Changing a minibinder against a FAS1-like dehydratase domain

Our target was a FAS1-like dehydratase domain-containing protein from Alphaproteobacteria: MRTRPVSYPVEKGRIAFFCDVVGETNPIHFDEAAARKAGFATIVAPPTFPMVIDLETTNAAKRLGFTPVFDLVRCDLRYLLHGTERYEYSGHLLAGDEITITHEVLGFEDKKGGALELCHLRASLTHAERGEVVAIRRTLVHRLA

We began with this 68-residue minibinder: RELPGDVEVEVRRDGDTTRLVVRSRRDPRREAVLVFRASRDAHIVDVDLEFHSAEAFFAFQDLLLRRR

Modelled complex:
Amino acid sequence: MRTRPVSYPVEKGRIAFFCDVVGETNPIHFDEAAARKAGFATIVAPPTFPMVIDLETTNAAKRLGFTPVFDLVRCDLRYLLHGTERYEYSGHLLAGDEITITHEVLGFEDKKGGALELCHLRASLTHAERGEVVAIRRTLVHRLA
Amino acid sequence: RELPGDVEVEVRRDGDTTRLVVRSRRDPRREAVLVFRASRDAHIVDVDLEFHSAEAFFAFQDLLLRRR
Repeated sequence: MRTRPVSYPVEKGRIAFFCDVVGETNPIHFDEAAARKAGFATIVAPPTFPMVIDLETTNAAKRLGFTPVFDLVRCDLRYLLHGTERYEYSGHLLAGDEITITHEVLGFEDKKGGALELCHLRASLTHAERGEVVAIRRTLVHRLA
Repeated sequence: RELPGDVEVEVRRDGDTTRLVVRSRRDPRREAVLVFRASRDAHIVDVDLEFHSAEAFFAFQDLLLRRR
């Protein structure tokens, strides 16, 4: 199972806002000259920014009439016990990037001692020229009753 | 820094770990906690979500979606 691709423009204003929320102050996330001095082509998003992209594109998918990944797997927050995410970078997210996100359901695991279901997900965040920049690996744990 | 008025976010940083404690003003006794751990050597970021309040978790998502 795989979602339809959704595009996201990485904007420096959104990067700055998110940095304020998470207490990130490194000037490479705010100032082009500082970012270039550090070796980046322009302002770089902080390491946790994929969370913002995922959230914003999920809402965009709903507005477009696309099925978001959580509907594909019938995620029910009333029964969700825990969530973990891992971001695996193979490049950088830069201000001005156009990023396309696609989610894939990797599989389900039952815990036979009763009542838990694990759902394994992978999202690919892809730049048209640089390829996959970051992958999000996610495991959702639901109580089945 | 000024954040939207319906949530409080407390940030604690310790090395490569950042801990966000998010409280809804409607139910400040319950919270959502996000723990970020970045490995600079492996280009890996781990995120653990614990929520003691679905309301606090949804308030955090609403915060991230705001455009002033």

The site had two parts. The binder's fourth strand paired with the target's strand from G83 to Y89, while its helix and sheet covered a largely nonpolar helical surface that included the target's F18, V21, V22, M51 and L55. All the structures and binding effects here came from computation, not from measurement. Each variant was built on the current lead, initially the starting design, and compared with it.

1. We first tried D48E and L64H. D48, on the pairing strand, only grazed the target's H82 to T84. L64, in the helix, rested on the target's F18, M51 and L55, with a backbone hydrogen bond to R14. The variant was predicted to bind worse and could not be placed reliably. Polar histidine may have suited that greasy patch poorly, although D48E could have contributed.

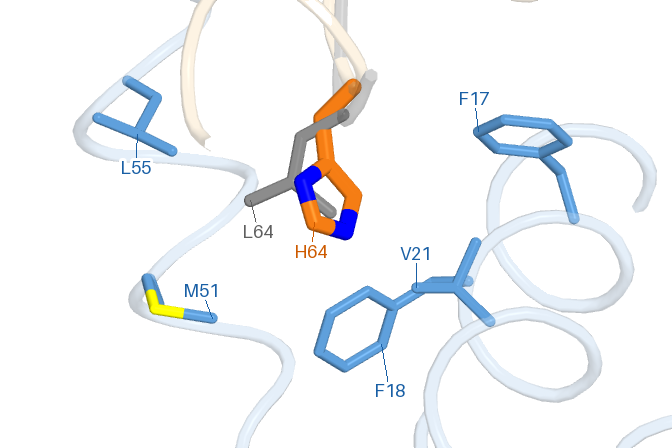
L64H beside the target's F18, M51 and L55, with the old side chain gray, the new one orange and target residues blue. Here and below, any dashes link polar atoms that lie close in one sampled model; only those that persist from model to model count as bonds in the text.

2. Next came L34E, F36E, I44T and R67Q. On the third strand, L34 and F36 covered the target's M51, and F36 also met T48. I44 lay against the target's R86 and E88, and R67, in the tail, formed salt bridges with its E11 and E56. Predicted affinity was lower, with no dependable pose. Burying carboxylates against methionine was a plausible cost, though not an isolated one.

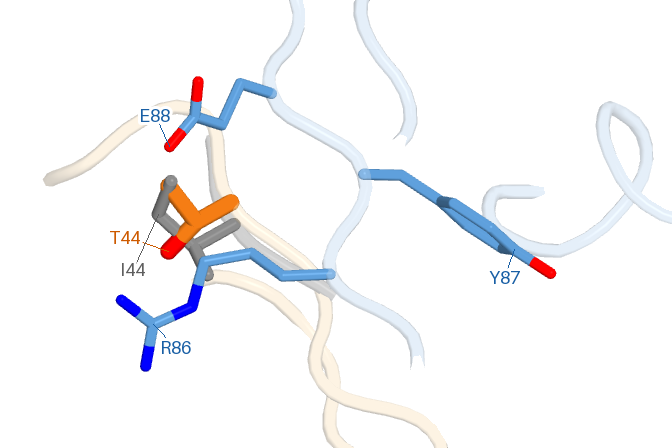
I44T with the target's R86, Y87 and E88.

3. L64Y alone altered the leucine over the target's F18, M51 and L55. It was predicted to be damaging, and the binder's position became uncertain. Tyrosine's rigid ring and hydroxyl probably fitted this recess less well than a compact aliphatic group.

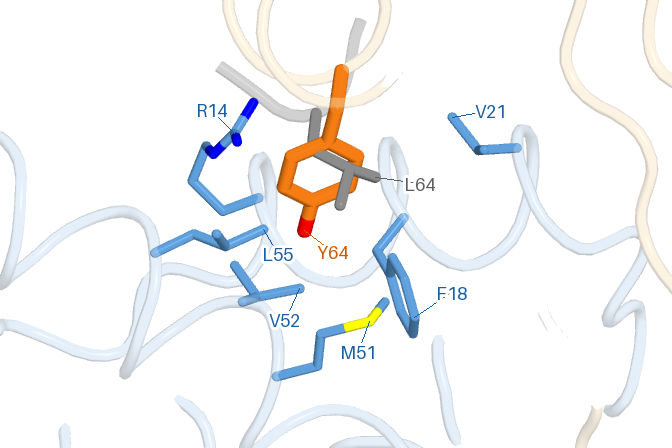
L64Y among the target's R14, F18, M51 and L55.

4. This variant combined F36H, H43V, L49I and Q61L. F36 had touched the target's T48 and M51, and Q61, in the helix, its L55. H43, in a loop, had leaned on the target's Y89 and hydrogen-bonded to its backbone, while L49 paired with G83. The result was a predicted loss. Without a trustworthy pose, the cause stayed open.

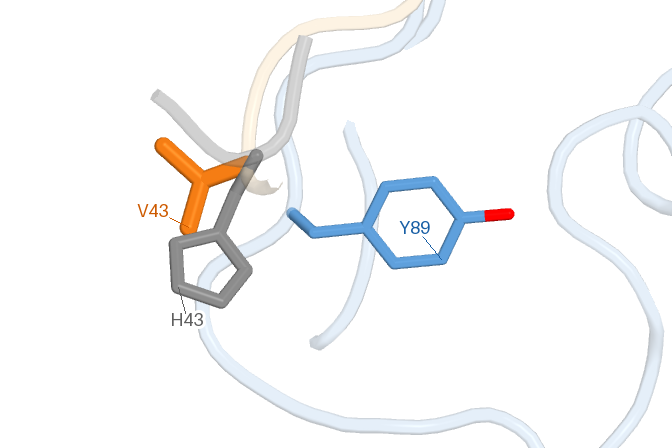
H43V next to the target's Y89.

5. R13Y and V47A changed two strands. R13, on the first, formed a salt bridge with the target's E24 and a hydrogen bond to the G23 backbone. V47, on the fourth, paired with the target's E85 and lay against Y87. Predicted affinity was far lower, and no reliable pose emerged. Tyrosine could not supply the charge, and alanine offered less surface and a weaker strand preference, so either could have mattered.

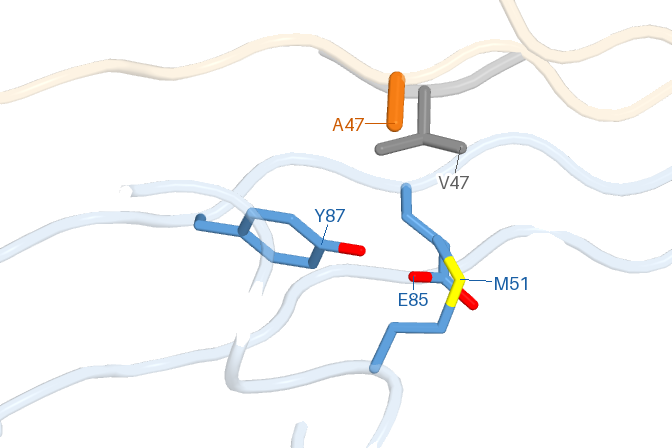
V47A with the target's M51, E85 and Y87.

6. We then tried R1M, V47T, D48S and R67Q. R1 had no lasting contact, V47 and D48 faced the target's strand, and R67 reached its E11 and E56. Together they were predicted to be harmful, leaving the placement unclear. Threonine kept valine's shape, but its hydroxyl may have been unwelcome beside the target's Y87; the tail also gave up a charge.

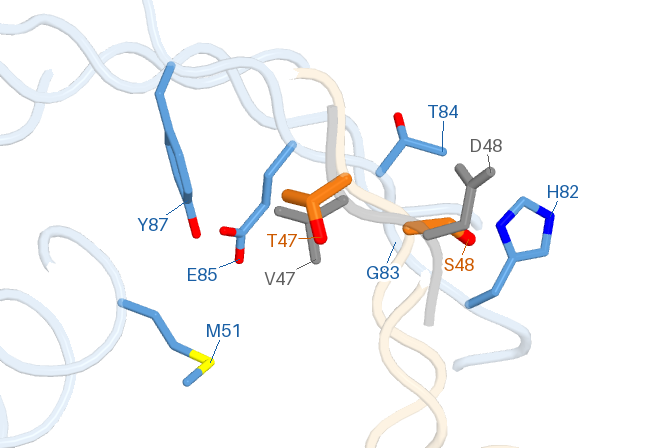
V47T and D48S along the target's H82 to E85 and Y87.

7. L20T, V47S, D48L and L63F followed. L20, on the second strand, touched the target's V22, and L63, in the helix, its V21; V47 and D48 lined the strand pairing. This variant was predicted to bind far worse and had no credible pose. Two nonpolar contact residues had become polar, a likely but unproven explanation.

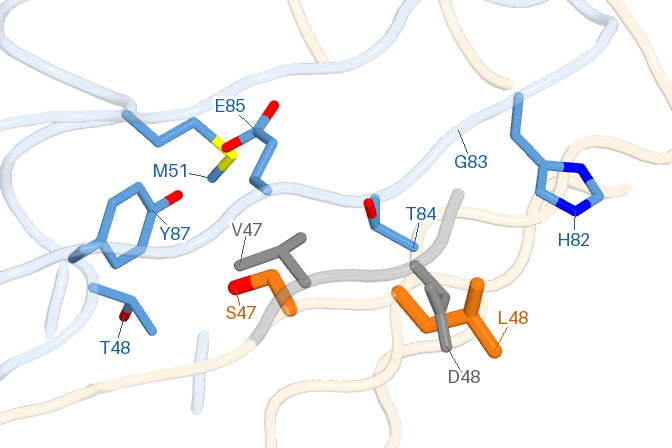
V47S and D48L near the target's M51, T84, E85 and Y87.

8. H43S and Q61T replaced the histidine against the target's Y89 and the glutamine against its L55. The pair was predicted to be advantageous and became the current lead. S43 kept the backbone bond without the ring contact, and T61 still touched L55. The binder's A42 now met the target's P47, while L64 left L55. Smaller side chains may have eased the fit, but neither change could be credited alone.

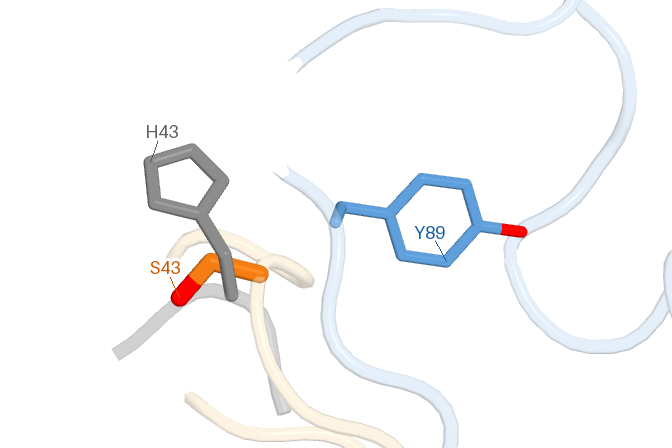
H43S beside the target's Y89.

9. D46N, V47P, D48E and F51W all fell on the pairing strand. D46 had formed a salt bridge with the target's R86, V47 had paired with E85, D48 had made little contact, and F51 had touched L80 and H82. Predicted affinity fell. The binder shifted: its P47 now paired with the target's Y87, L49 with E85 and W51 with G83, while E48 took over the bridge to R86. The binder's R13 lost its bridge to E24. Proline, lacking a backbone NH, may have forced this slip in register.

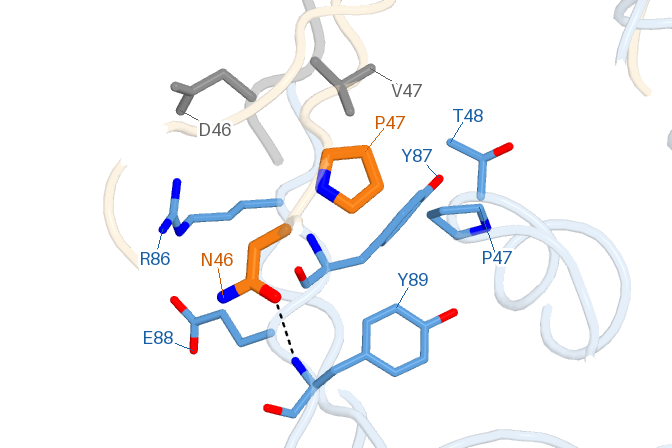
V47P and D46N near the target's R86, Y87 and Y89, with the old binder laid onto the new pose.

10. We next made E50D and A54P. E50, on the pairing strand, brushed the target's H82, and A54, in the helix, had no stable contact. A predicted gain made this the current lead. D50 and P54 only skimmed the target's L81 and L77, respectively, but the binder's F51 gained L81 and L64 regained L55. Proline near the start of the helix may have steadied that corner.

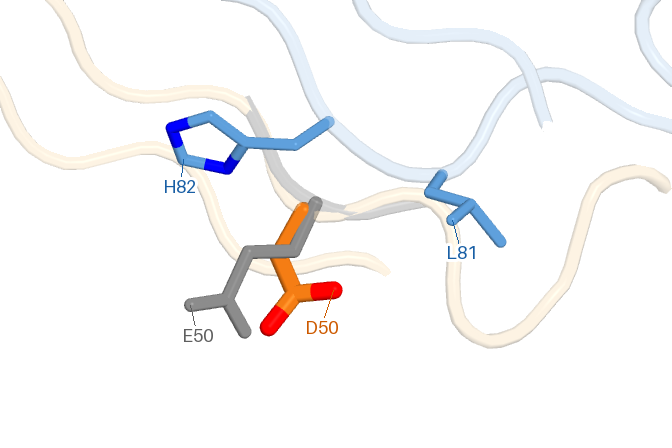
E50D near the target's L81 and H82.

11. F36W and R66G changed the ring over the target's T48 and M51 and a tail residue whose backbone bonded to R14. The pair was predicted to be tolerated, with no clear difference, and was not kept. W36 traded the target's M51 for V22, G66 lost the hydrogen bond, and the binder's F51 left L81. Gains and losses may have cancelled.

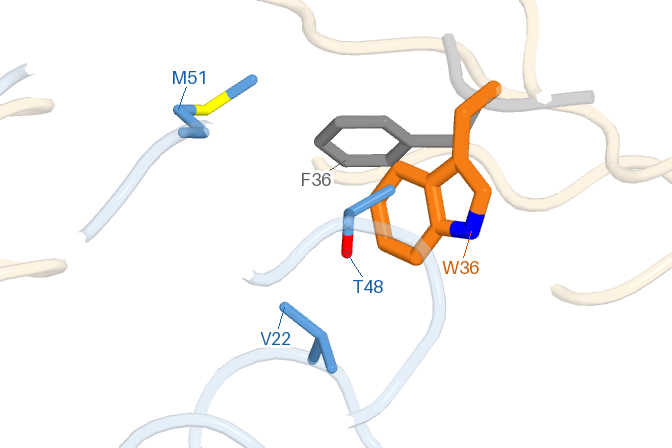
F36W with the target's V22, T48 and M51.

12. F36W returned with P28G, I44V and F57M. F36 touched the target's T48 and M51, and I44 its R86 and E88; P28, in a loop, and F57, in the helix, had no persistent partners. The variant was predicted to bind better and became the current lead. W36 again reached the target's V22, V44 kept only R86, and P54 settled on L77. Given the previous variant, tryptophan could not simply take the credit.

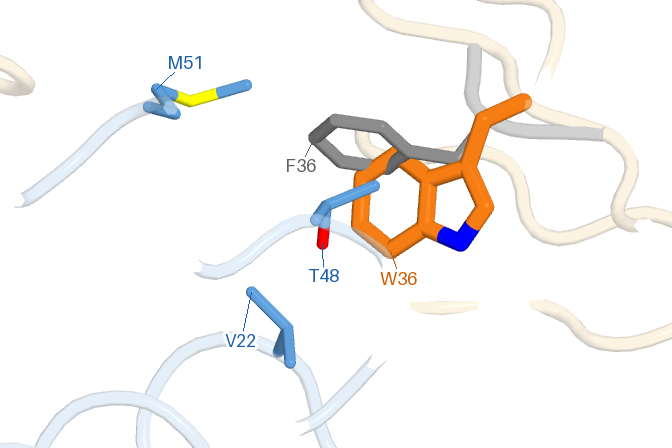
F36W amid the target's V22, T48 and M51.

13. D6G changed a loop residue with no regular target contact. It was predicted to be helpful, and we carried it forward. G6 made no contact either, but elsewhere D50 hydrogen-bonded to the target's H82, P54 reached L81 and M57 reached L77, while D48 and L49 lost some nearby contacts. Glycine may have relaxed the loop; no direct contact explained the effect.

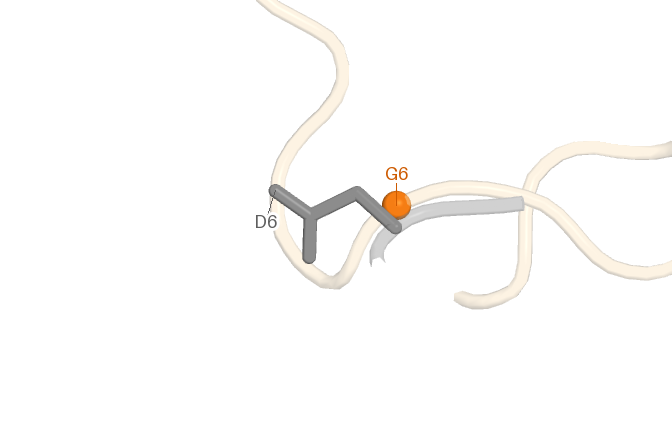
D6G, with no target residue close enough to be drawn.

14. Then came A42R, V44I, L65A and R66N. A42 grazed the target's Y89 and V44 touched R86. At the helix end, L65 lay on the target's L55 and E56, and R66 met F17 and R14. Predicted affinity was lower. R42 added little and I44 regained the target's E88, but A65 kept only L55, and N66 lost both F17 and the bond to R14. A thinner interface at this end may have been responsible.

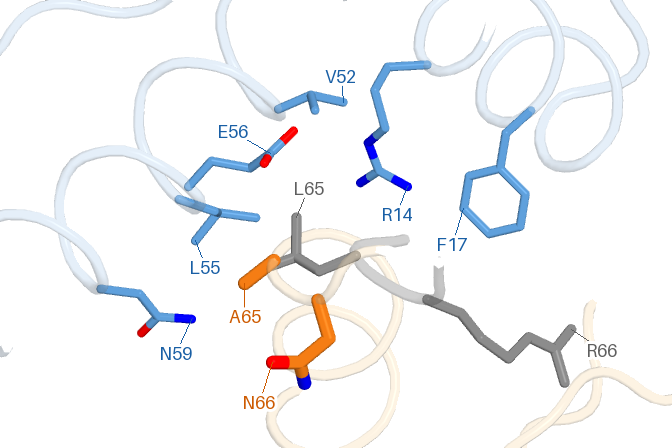
L65A and R66N near the target's R14, F17, L55 and E56.

15. L49V and L65N replaced two leucines, one paired with the target's G83 and touching E85, the other against L55 and E56. They were predicted to be very damaging. V49 kept the pairing and added a bond to the target's H82 but left E85. N65 bonded to the target's E56 backbone but left L55, and the binder's P54 and M57 lost leucine contacts. New hydrogen bonds apparently did not repay the lost nonpolar packing.

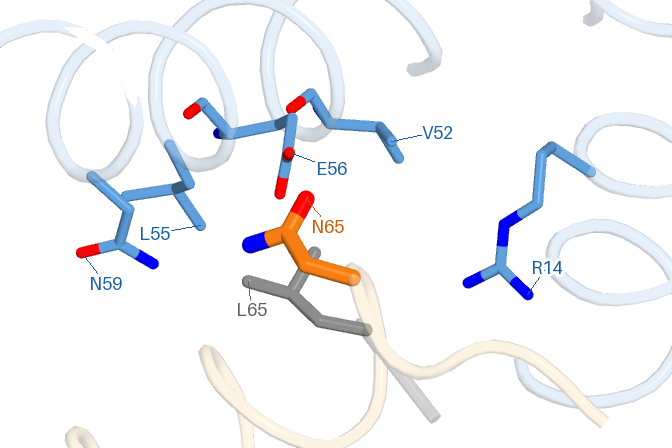
L65N beside the target's V52, L55 and E56.

16. We tried V11P, D48V, L64I and R67Y together. V11, on the first strand, touched the target's V22, D48 its T84, and L64 its F18 and M51; R67 bridged to E56 near the like-charged R14. This was a large predicted loss. P11 still met the target's V22, V48 made little contact, I64 reached F18, V52 and L55, and Y67 exchanged the salt bridge for contacts with F17 and R14. Proline may have disturbed the binder's sheet, though nothing isolated it.

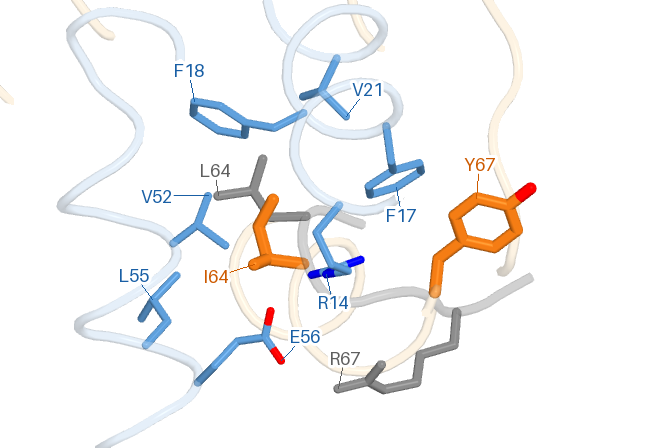
L64I and R67Y near the target's R14, F17, F18, L55 and E56.

17. E2F, A38V, A42G and L64I came next. E2, in the opening loop, and A38, on the third strand, had no lasting contacts; A42 brushed the target's Y89, and L64 covered F18 and M51. Predicted affinity was higher, making this the current lead. F2 and G42 contributed little contact, but V38 reached the target's P47 and I64 added L55. The binder's F60 gained M51 and L65 gained V52, although R67 lost its bridge to E56. Fuller nonpolar packing was a likely reason, and isoleucine at 64 now seemed an unlikely sole cause of the previous loss.

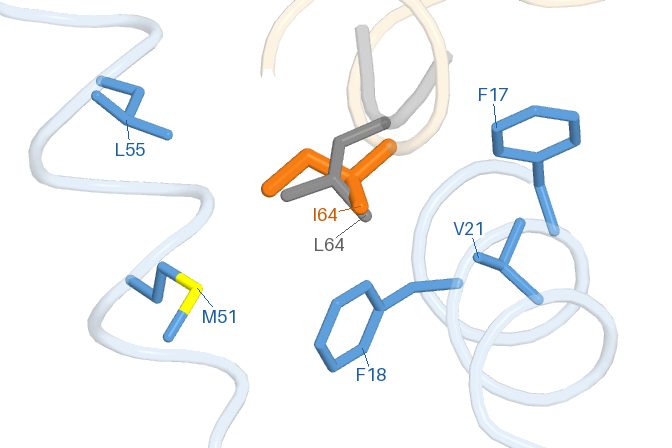
L64I with the target's F18, M51 and L55.

That variant was the best overall, with a confidently modelled interface and far higher predicted affinity than the start: RFLPGGVEVEVRRDGDTTRLVVRSRRDGRREAVLVWRVSRDGSVVDVDLDFHSPEAMFAFTDLILRRR

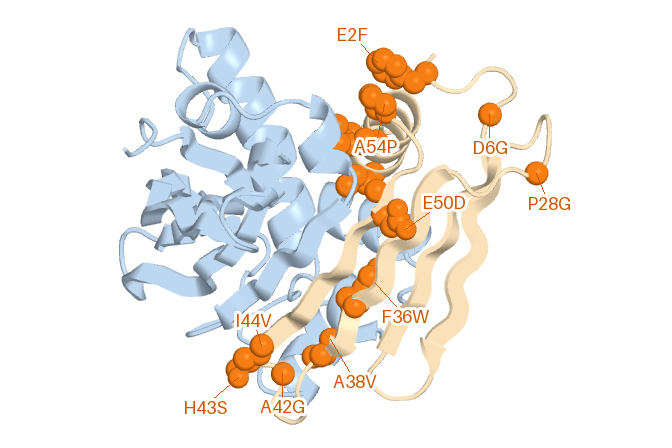
The whole final complex, with the target pale blue, the binder pale orange and side chains that differ from the start as orange spheres.

So what did this target want? The predictions favored an intact strand pairing, with binder positions 43, 45, 47, 49 and 51 bonded along the target's backbone from Y89 to L81. They favored valine at 47, where every replacement was part of a losing variant, and retained acidic D46 opposite the target's R86 and basic R13 opposite its E24.

Beside that strand, they favored nonpolar cover: leucine or isoleucine at 64 over the target's F18 and M51, leucine at 65 over L55, and a large aromatic at 36 by T48. The binder's V11 and L20 covered V22, L34 covered M51 and V38 covered P47, while P54, M57 and F58 met the target's L77, L80 and L81. Small residues suited 43 and 61, and glycine suited the loop at 6.

The predictions argued against tyrosine at 64 and, less directly because those changes came in groups, against polar or charged groups on the nonpolar face, a shorter side chain at 65, and proline within the binder's strands.